The most distinctive residue of this site is an arginine on a loop just past a helix, a positive charge next to a surface of leucines, alanines, a glutamine and a glutamate. The target is a formylglycine-generating enzyme family protein from Actinomycetes, and the binder is an antibody Fv.

Target sequence: MPVTGLALLEAAQLSAEMGGRLPTSAEWEWMASRGGHRRFPWGDTEPVPGTANLRGFGPCRATPVTAHPAGRTPEGLWDVGGNVWEWTTAPWRRDRIALLRGGSYHSLVQYACCAHANDVPGHLSSPGIGIRPVRLVGGVA

Starting Fv: VH: QVQLVQSGAEVKKPGASVKVSCKAFGYTFTILLIHWVRQAPGQGLEWVGWINPKRGRTKYAQKFQGRVTMTRDTSISTAYMELSRLRSDDTAVYYCARADFLGGVWSLGVWGQGTMVTVSS VL: DIQMTQSPSSVSASVGDRVTIACRASQDIITYLNWYQQRPGKAPQLLIYAADNLHSGVPSRFSGSGSGTDFTLTINSLQPEDFATYYCQQSLQFPWTFGGGTKLEIK

A model of the two together, with the target as the first chain:
Amino acid sequence: MPVTGLALLEAAQLSAEMGGRLPTSAEWEWMASRGGHRRFPWGDTEPVPGTANLRGFGPCRATPVTAHPAGRTPEGLWDVGGNVWEWTTAPWRRDRIALLRGGSYHSLVQYACCAHANDVPGHLSSPGIGIRPVRLVGGVA
Amino acid sequence: QVQLVQSGAEVKKPGASVKVSCKAFGYTFTILLIHWVRQAPGQGLEWVGWINPKRGRTKYAQKFQGRVTMTRDTSISTAYMELSRLRSDDTAVYYCARADFLGGVWSLGVWGQGTMVTVSS
Amino acid sequence: DIQMTQSPSSVSASVGDRVTIACRASQDIITYLNWYQQRPGKAPQLLIYAADNLHSGVPSRFSGSGSGTDFTLTINSLQPEDFATYYCQQSLQFPWTFGGGTKLEIK
């Protein structure tokens, strides 16, 4: 199951405590699209039932992170599109406004596009918002 | 006014321990990490570690692992750093600082005034 | 660990001068770079966060720039209170590391 229910500050602190950090929105997009080469994390085709946990495609709740193998990136990353939104940082934005990426189980298909970013207040938390920390482990005890 | 106030200067002999306190004012103590940074006389700044005041979780620089213990007392909004088995090269000013998340980046936005710890025989 | 190198280690300047201070990271730190000012006998104070954002209350004569590995702090029209030591610091990953400092002295 994904880690969810964190506002931006809590998400950033948890990521730091895990020995990493939140990705920048640009880093997330590069990961999702491999530098702009695909519309969705899984490719250029529209999703079908079983591809991703999106509105009308899943159980209206977060699912285990291994539940949608057809929605993997070619590099093998799971649930980059759908399941839960993921916090990212935008260095030019104020602390109360951040970018969510990837879409959630409530999201329409277009919100799972690699290029889509959703502006939300940083104090927002929900079961549909999680994290995908960058694991930079140098000096972690 | 957001403020961190530290305990007074300490003089210790090699092999002893020192415990420095850092009392927070003007914000909710438990919401942000407290970091510790030291500065030997005439030298630069060196990160020691942090404590999460809410949960008590800590992380220490490898150099201090096994000699440093960071704790807190949330009832009095106070963080502590204890350094054991002191040596002369532990002589430094020890600062506490609050981490702020600004522009998507962690920075040390509020600093205590520092506590001089002198280790001499 | 990410090493932070500052240059010059010291600079002498006059009131009204323009000064630039360089900071180089041993690996890409994006914009996870902070600048601190430490006046003699005082604690450091946050000056610039995220490479180029002035902290609250910092005069506009200070500016930061750079990304990746090369960063600069610029002080336009130096004032007497600007004679201090300046440190860069990366916060991309632990351990957080500081540059060796640049001491700005009155000429």
């Amino acid at each position: 199951m994904p880690v969810t229910g964190l506002a931006l500050l809590e998400a950033a602190q948890l990521s730091a405590e895990m020995g990493g950090r939140l990705p920048t929105s640009a880093e997330w997009e590069w990961m999702a699209s491999r530098g702009g080469h695909r519309r969705f994390p899984w490719g250029d085709t529209e999703p079908v039932p079983g591809t991703a946990n999106l509105r009308g495609f899943g159980p209206c709740r977060a699912t285990p992170v291994t539940a949608h193998p057809a929605g993997r990136t070619p590099e093998g990353l799971w649930d980059v599109g759908g399941n839960v939104w993921e916090w990212t940082t935008a260095p030019w934005r104020r602390d109360r406004i951040a970018l969510l990426r990837g879409g959630s189980y409530h999201s329409l298909v277009q919100y799972a596009c690699c290029a889509h970013a959703n502006d939300v207040p940083g104090h927002l938390s929900s079961p549909g918002i999680g994290i995908r920390p960058v694991r930079l482990v140098g000096g972690v005890a | 006014q957001v403020q961190l106030v530290q305990s007074g200067a300490e003089v210790k002999k090699p092999g002893a321990s020192v415990k420095v306190s850092c009392k927070a004012f003007g914000y909710t103590f438990t919401i942000l990490l407290i970091h510790w940074v030291r500065q030997a006389p005439g030298q630069g700044l060196e990160w020691v570690g942090w404590i999460n005041p809410k949960r008590g979780r800590t992380k220490y620089a490898q150099k201090f692992q096994g000699r440093v213990t960071m704790t807190r007392d949330t009832s009095i909004s106070t963080a502590y750093m204890e350094l054991s088995r002191l040596r002369s090269d532990d002589t430094a000013v020890y600062y506490c600082a609050r981490a702020d998340f600004l522009g998507g980046v962690w920075s040390l936005g509020v600093w205590g005034q520092g506590t001089m710890v002198t280790v001499s025989s | 660990d990410i090493q932070m190198t500052q240059s010059p280690s010291s600079v002498s300047a006059s009131v009204g001068d323009r000064v630039t201070i360089a900071c180089r990271a041993s690996q890409d730190i994006i914009t996870y770079l902070n600048w601190y000012q430490q006046r003699p006998g005082k604690a450091p104070q946050l000056l610039i966060y995220a490479a180029d954002n002035l902290h609250s209350g910092v005069p506009s004569r200070f500016s930061g720039s750079g990304s990746g590995t090369d960063f600069t702090l610029t002080i336009n029209s130096l004032q007497p209170e600007d004679f201090a030591t300046y440190y860069c610091q990366q916060s991309l990953q632990f351990p957080w590391t500081f540059g060796g400092g640049t001491k700005l002295e009155i000429k």

Every structure here is predicted, and every effect reflects a computed rating of the interface rather than a measurement. Binder residues are marked HC (heavy chain) or LC (light chain) and numbered sequentially along each chain; unmarked residues belong to the target. Each mutant is compared with the reference, the best design up to that point.

## HC F101->I

HC F101, in CDR-H3, lies against L8, L9 and A12 on the target helix. Replacing it with isoleucine leaves predicted binding about the same, so the starting design remains the reference.

The smaller side chain reaches only L9. The pose shifts, HC V105 meets P91, and LC Y32 trades its packing on R21 for a hydrogen bond to T89. These gains may offset the lost ring.

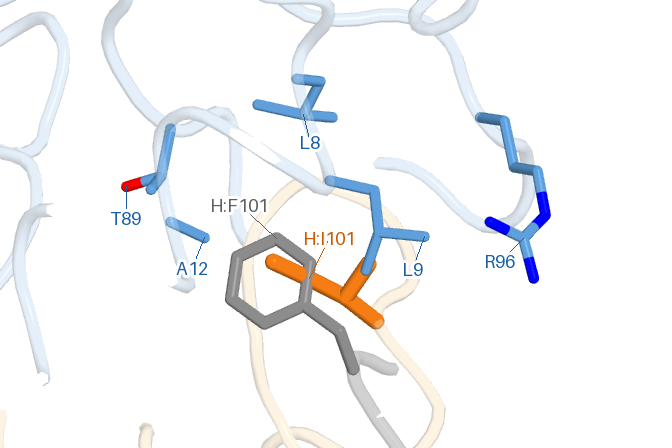
HC F101->I near L8, L9 and A12, with the old side chain gray, the new one orange and target residues blue. Each close-up shows one of several predicted models, with close polar atoms joined by dashes; the text follows the consensus of the predictions, so the two can differ.

## HC K59->I

HC K59, in CDR-H2, has no steady contact with the target. Isoleucine here is predicted to strengthen binding, and this mutant becomes the reference.

HC I59 rests against V140, while HC W50 gains contact with A16 and HC R55 forms a salt bridge with E17. A compact hydrophobic side chain probably suits the valine better than a flexible, charged one, and may help settle the neighboring residues against the helix.

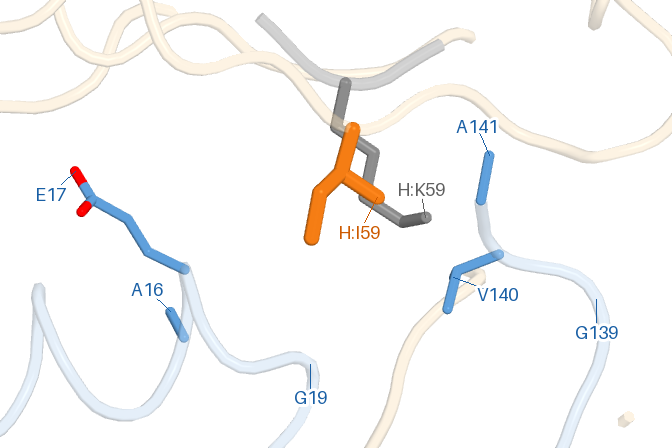
HC K59->I with target residues A16, E17, G19 and V140.

## HC D100->E

This substitution lengthens an acidic CDR-H3 residue that makes no lasting target contact. The expected effect is neutral, and the aspartate stays. Glutamate finds no partner either, so the extra methylene apparently has nothing to reach.

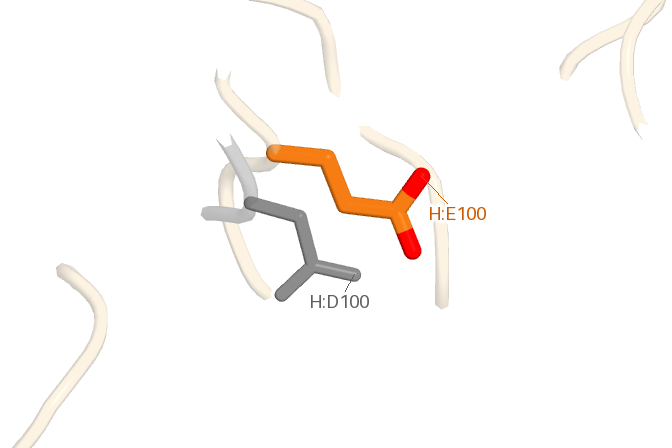
HC D100->E, with no target residue near enough to show.

## HC I59->M and LC Y32->R

In the reference, HC I59 touches V140, while LC Y32 in CDR-L1 lies against R21, T24 and P91 and hydrogen bonds to T89. Changing both is expected to hurt, and neither substitution is kept.

The methionine only grazes E17, and the new arginine puts a positive charge close to R21. The pose shifts, making some contacts and breaking others, including the backbone hydrogen bond between HC I31 and Q13. Charge repulsion and lost packing are both plausible causes, and this pair cannot separate them.

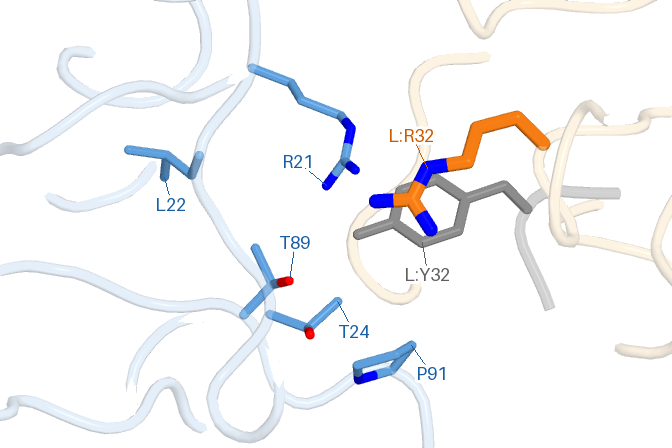
LC Y32->R among target residues R21, T24, T89 and P91.

## HC I59->Q

Here HC I59, with its V140 contact, is replaced on its own. Glutamine is predicted to weaken binding, so isoleucine stays.

HC Q59 has no stable partner, and HC W50 loses A16. That resembles the situation with lysine, suggesting that long polar side chains fail to supply the packing that isoleucine offers.

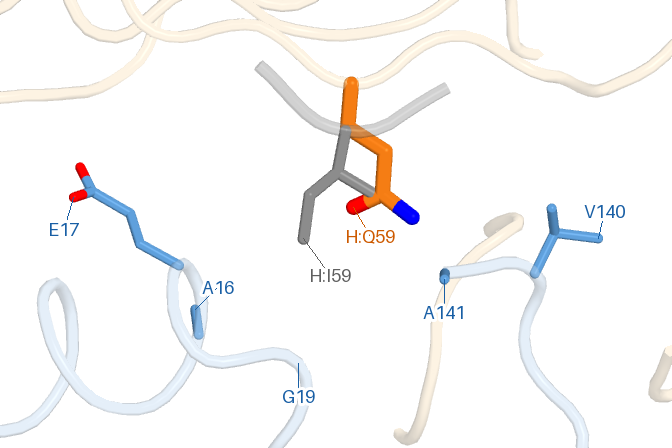
HC I59->Q beside target residues A16, E17 and V140.

## HC I59->K and HC W106->F

HC I59 contacts V140, and HC W106 in CDR-H3 covers L9, A12 and Q13. Together these substitutions make little predicted difference, and the reference is unchanged.

Phenylalanine keeps the same helix partners. Lysine gives up V140, HC W50 loses A16, and LC Y32 leaves T24 and P91, but HC R57 gains a salt bridge with E17. Since lysine alone ranks below isoleucine, the phenylalanine or that salt bridge may be compensating.

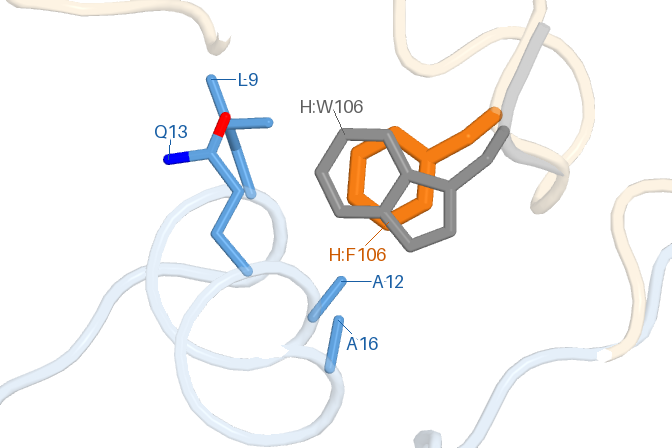
HC W106->F against target residues L9, A12, Q13 and A16.

## LC L92->D

LC L92, in CDR-L3, leans on R21. Swapping it for aspartate is expected to help, and the mutant takes over as the reference.

LC D92 forms salt bridges with both R21 and R135, packs against R135 and makes a backbone hydrogen bond to R21. Around it, LC Y32 hydrogen bonds to R21, LC Q93 meets R135 and LC I30 meets E27. The likely reason is charge complementarity: leucine can only lie alongside an arginine, whereas a carboxylate can pair with its charged tip.

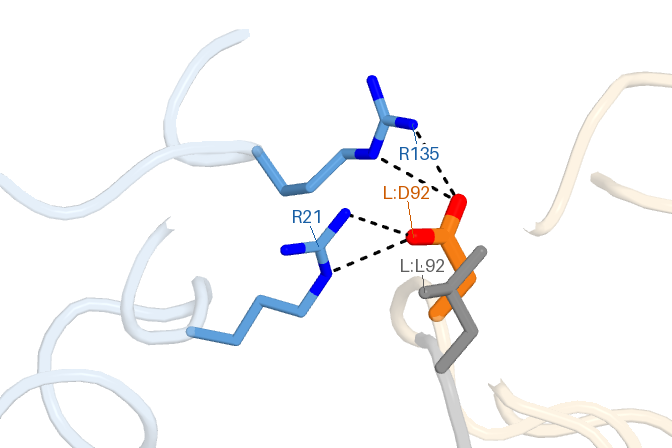
LC L92->D with target residues R21 and R135.

## LC D52->L

LC D52, in CDR-L2, forms a salt bridge with R94. With leucine in its place, predicted binding holds roughly steady, and the aspartate is retained.

The leucine makes no consistent contact, and HC V105 loses P91. The R94 bridge therefore seems to contribute little, perhaps because pairing the charges only just repays the cost of taking them out of water.

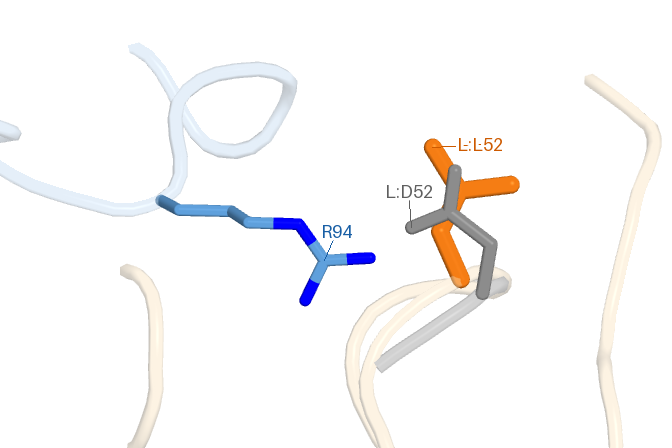
LC D52->L next to target residue R94.

## LC D52->N and LC D92->S

This mutant neutralizes two acids, LC D52 opposite R94 and LC D92 opposite R21 and R135. The combination is predicted to weaken binding and is dropped.

Serine preserves the backbone hydrogen bond to R21, but the salt bridges at both positions disappear, as does the hydrogen bond from LC N53 to R94. Because LC position 52 tolerates leucine, the lost charge at LC position 92 is the likelier cause, though neither substitution is tested alone.

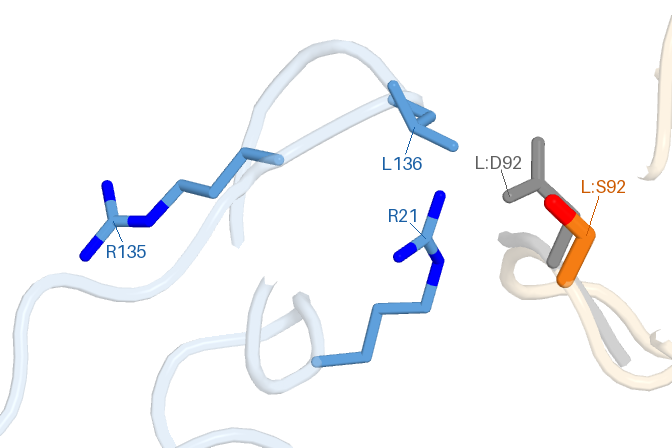
LC D92->S near target residues R21, R135 and L136.

## LC Y32->R and LC D92->L

Both original residues engage R21: LC Y32 hydrogen bonds to it and lies against it and T24, while LC D92 bridges it and R135. Replacing them is expected to hurt, so the reference stands.

LC R32 finds a hydrogen bond to T89 but sits near the like charge of R21, to which LC L92 offers only packing. Removing a negative charge while adding a positive one probably makes a poor match for this basic patch.

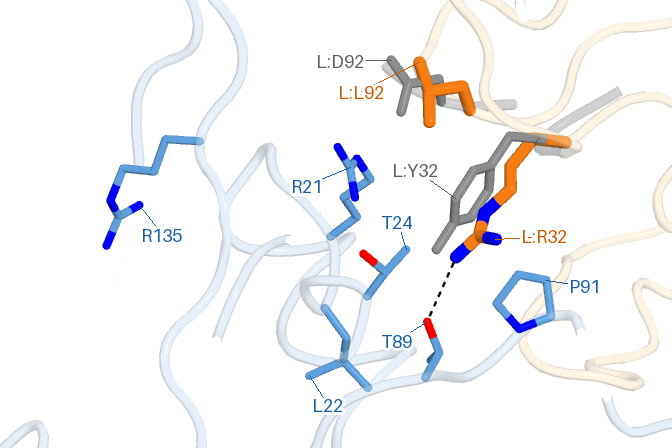
LC Y32->R and LC D92->L with target residues R21, T24, T89 and R135.

## HC W50->M

HC W50, in CDR-H2, sits over A16 and E17. Methionine is expected neither to help nor to hurt, and tryptophan is kept.

The new side chain just brushes those residues, and HC N52 loses its packing on E17, while HC I59 picks up G19. That added contact may compensate, or the large ring may simply be dispensable.

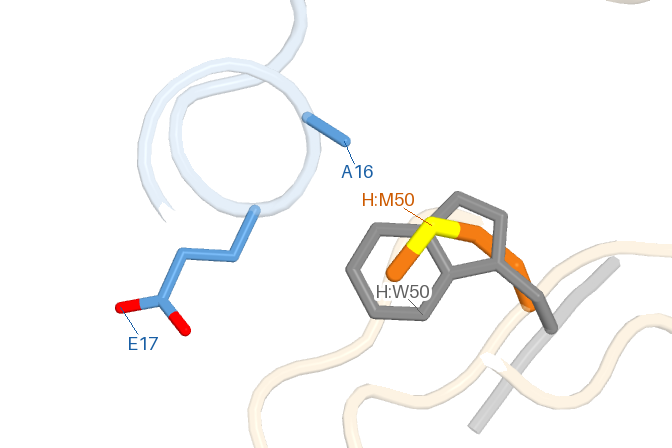
HC W50->M beside target residues A16 and E17.

## LC D92->M

Now LC D92, the partner of R21 and R135, changes alone. The substitution is predicted to weaken binding and is not carried forward.

Methionine lies against R21 and retains the backbone hydrogen bond, but cannot form the salt bridges. Contacts with E27, P91 and R94 also lapse, although others appear with R96 and L136. With leucine and methionine both ranking below aspartate, charge looks more valuable here than hydrophobic bulk.

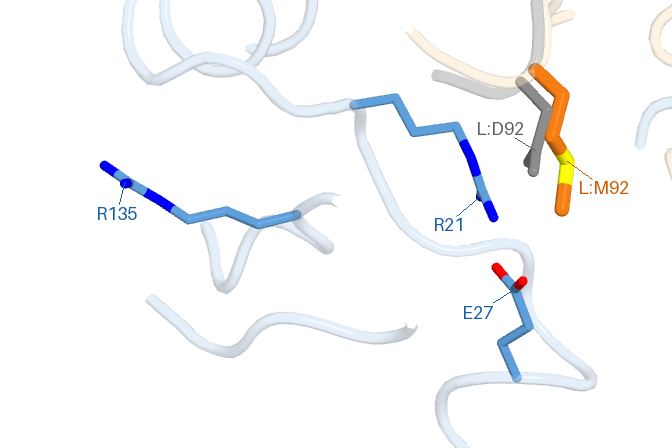
LC D92->M with target residues R21, E27 and R135.

## HC L33->F and LC I30->L

HC L33 in CDR-H1 only skims Q13 and A16, and LC I30 in CDR-L1 rests on E27. This pair is predicted to strengthen binding, and both substitutions enter the reference.

HC F33 packs against Q13 and E17, while LC L30 keeps the E27 contact. Elsewhere, HC F101 gains T89 and HC V105 loses P91. The larger ring plausibly fills space along the helix, but the benefit can only be assigned to the pair.

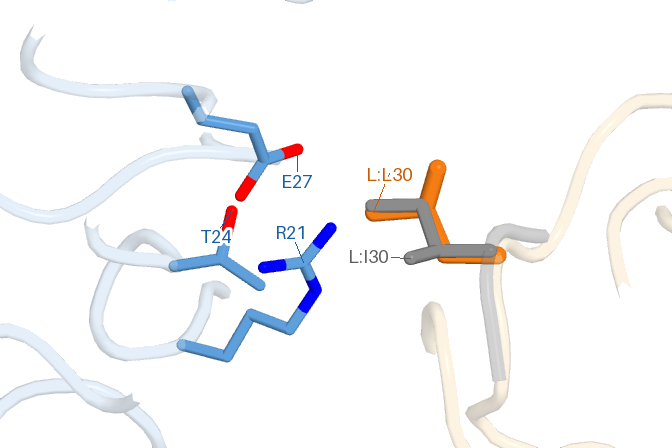
LC I30->L near target residues R21, T24 and E27.

## HC W106->F and LC T31->I

HC W106 covers L9, A12 and Q13, and LC T31 in CDR-L1 makes glancing contact with P91. Predicted binding is essentially unchanged by the two substitutions, so neither is adopted.

Phenylalanine again keeps the helix contacts, and isoleucine settles against P91, while HC F101 loses T89. Small gains and losses may cancel.

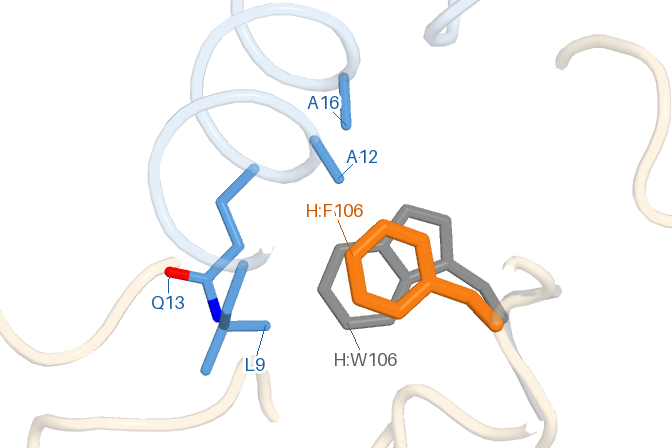
HC W106->F facing target residues L9, A12, Q13 and A16.

## What the predictions favor

The best design carries HC L33->F, HC K59->I, LC I30->L and LC L92->D, which together are predicted to strengthen binding greatly over the start. Its interface is modelled with confidence.

Final Fv: VH: QVQLVQSGAEVKKPGASVKVSCKAFGYTFTILFIHWVRQAPGQGLEWVGWINPKRGRTIYAQKFQGRVTMTRDTSISTAYMELSRLRSDDTAVYYCARADFLGGVWSLGVWGQGTMVTVSS VL: DIQMTQSPSSVSASVGDRVTIACRASQDILTYLNWYQQRPGKAPQLLIYAADNLHSGVPSRFSGSGSGTDFTLTINSLQPEDFATYYCQQSDQFPWTFGGGTKLEIK

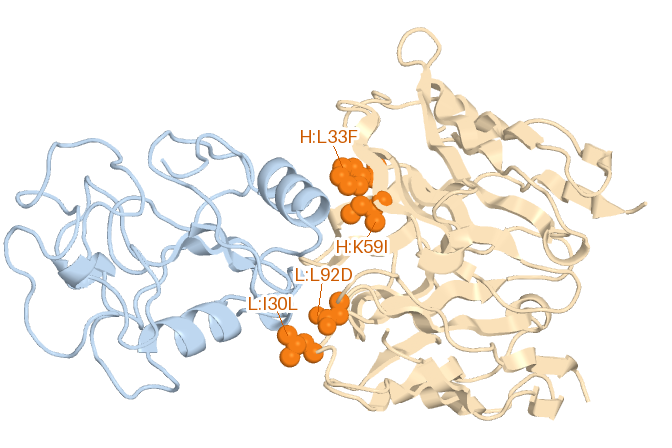
The final complex, with the target pale blue, the binder pale orange and side chains that differ from the start as orange spheres.

The clearest predicted preference is for an acid at LC position 92, facing R21 and R135, with LC Y32 alongside. Along the helix, the favored design uses hydrophobic and aromatic side chains: HC L32, HC F101 and HC W106 around L9, and HC F33, HC W50 and LC F94 from Q13 to G19. HC N52 and HC R55 give E17 its polar partners. Isoleucine is the favored residue tested at HC position 59, although V140 is not among the final model's steady contacts, so its role may be partly indirect.

The predictions leave room for smaller hydrophobic residues at HC positions 50 and 101, probably for phenylalanine at HC position 106, and for losing the salt bridge to R94. They argue against an uncharged residue at LC position 92 and, in general, a long polar one at HC position 59. Arginine at LC position 32, close to R21, also looks worth avoiding, though it appears only in double mutants.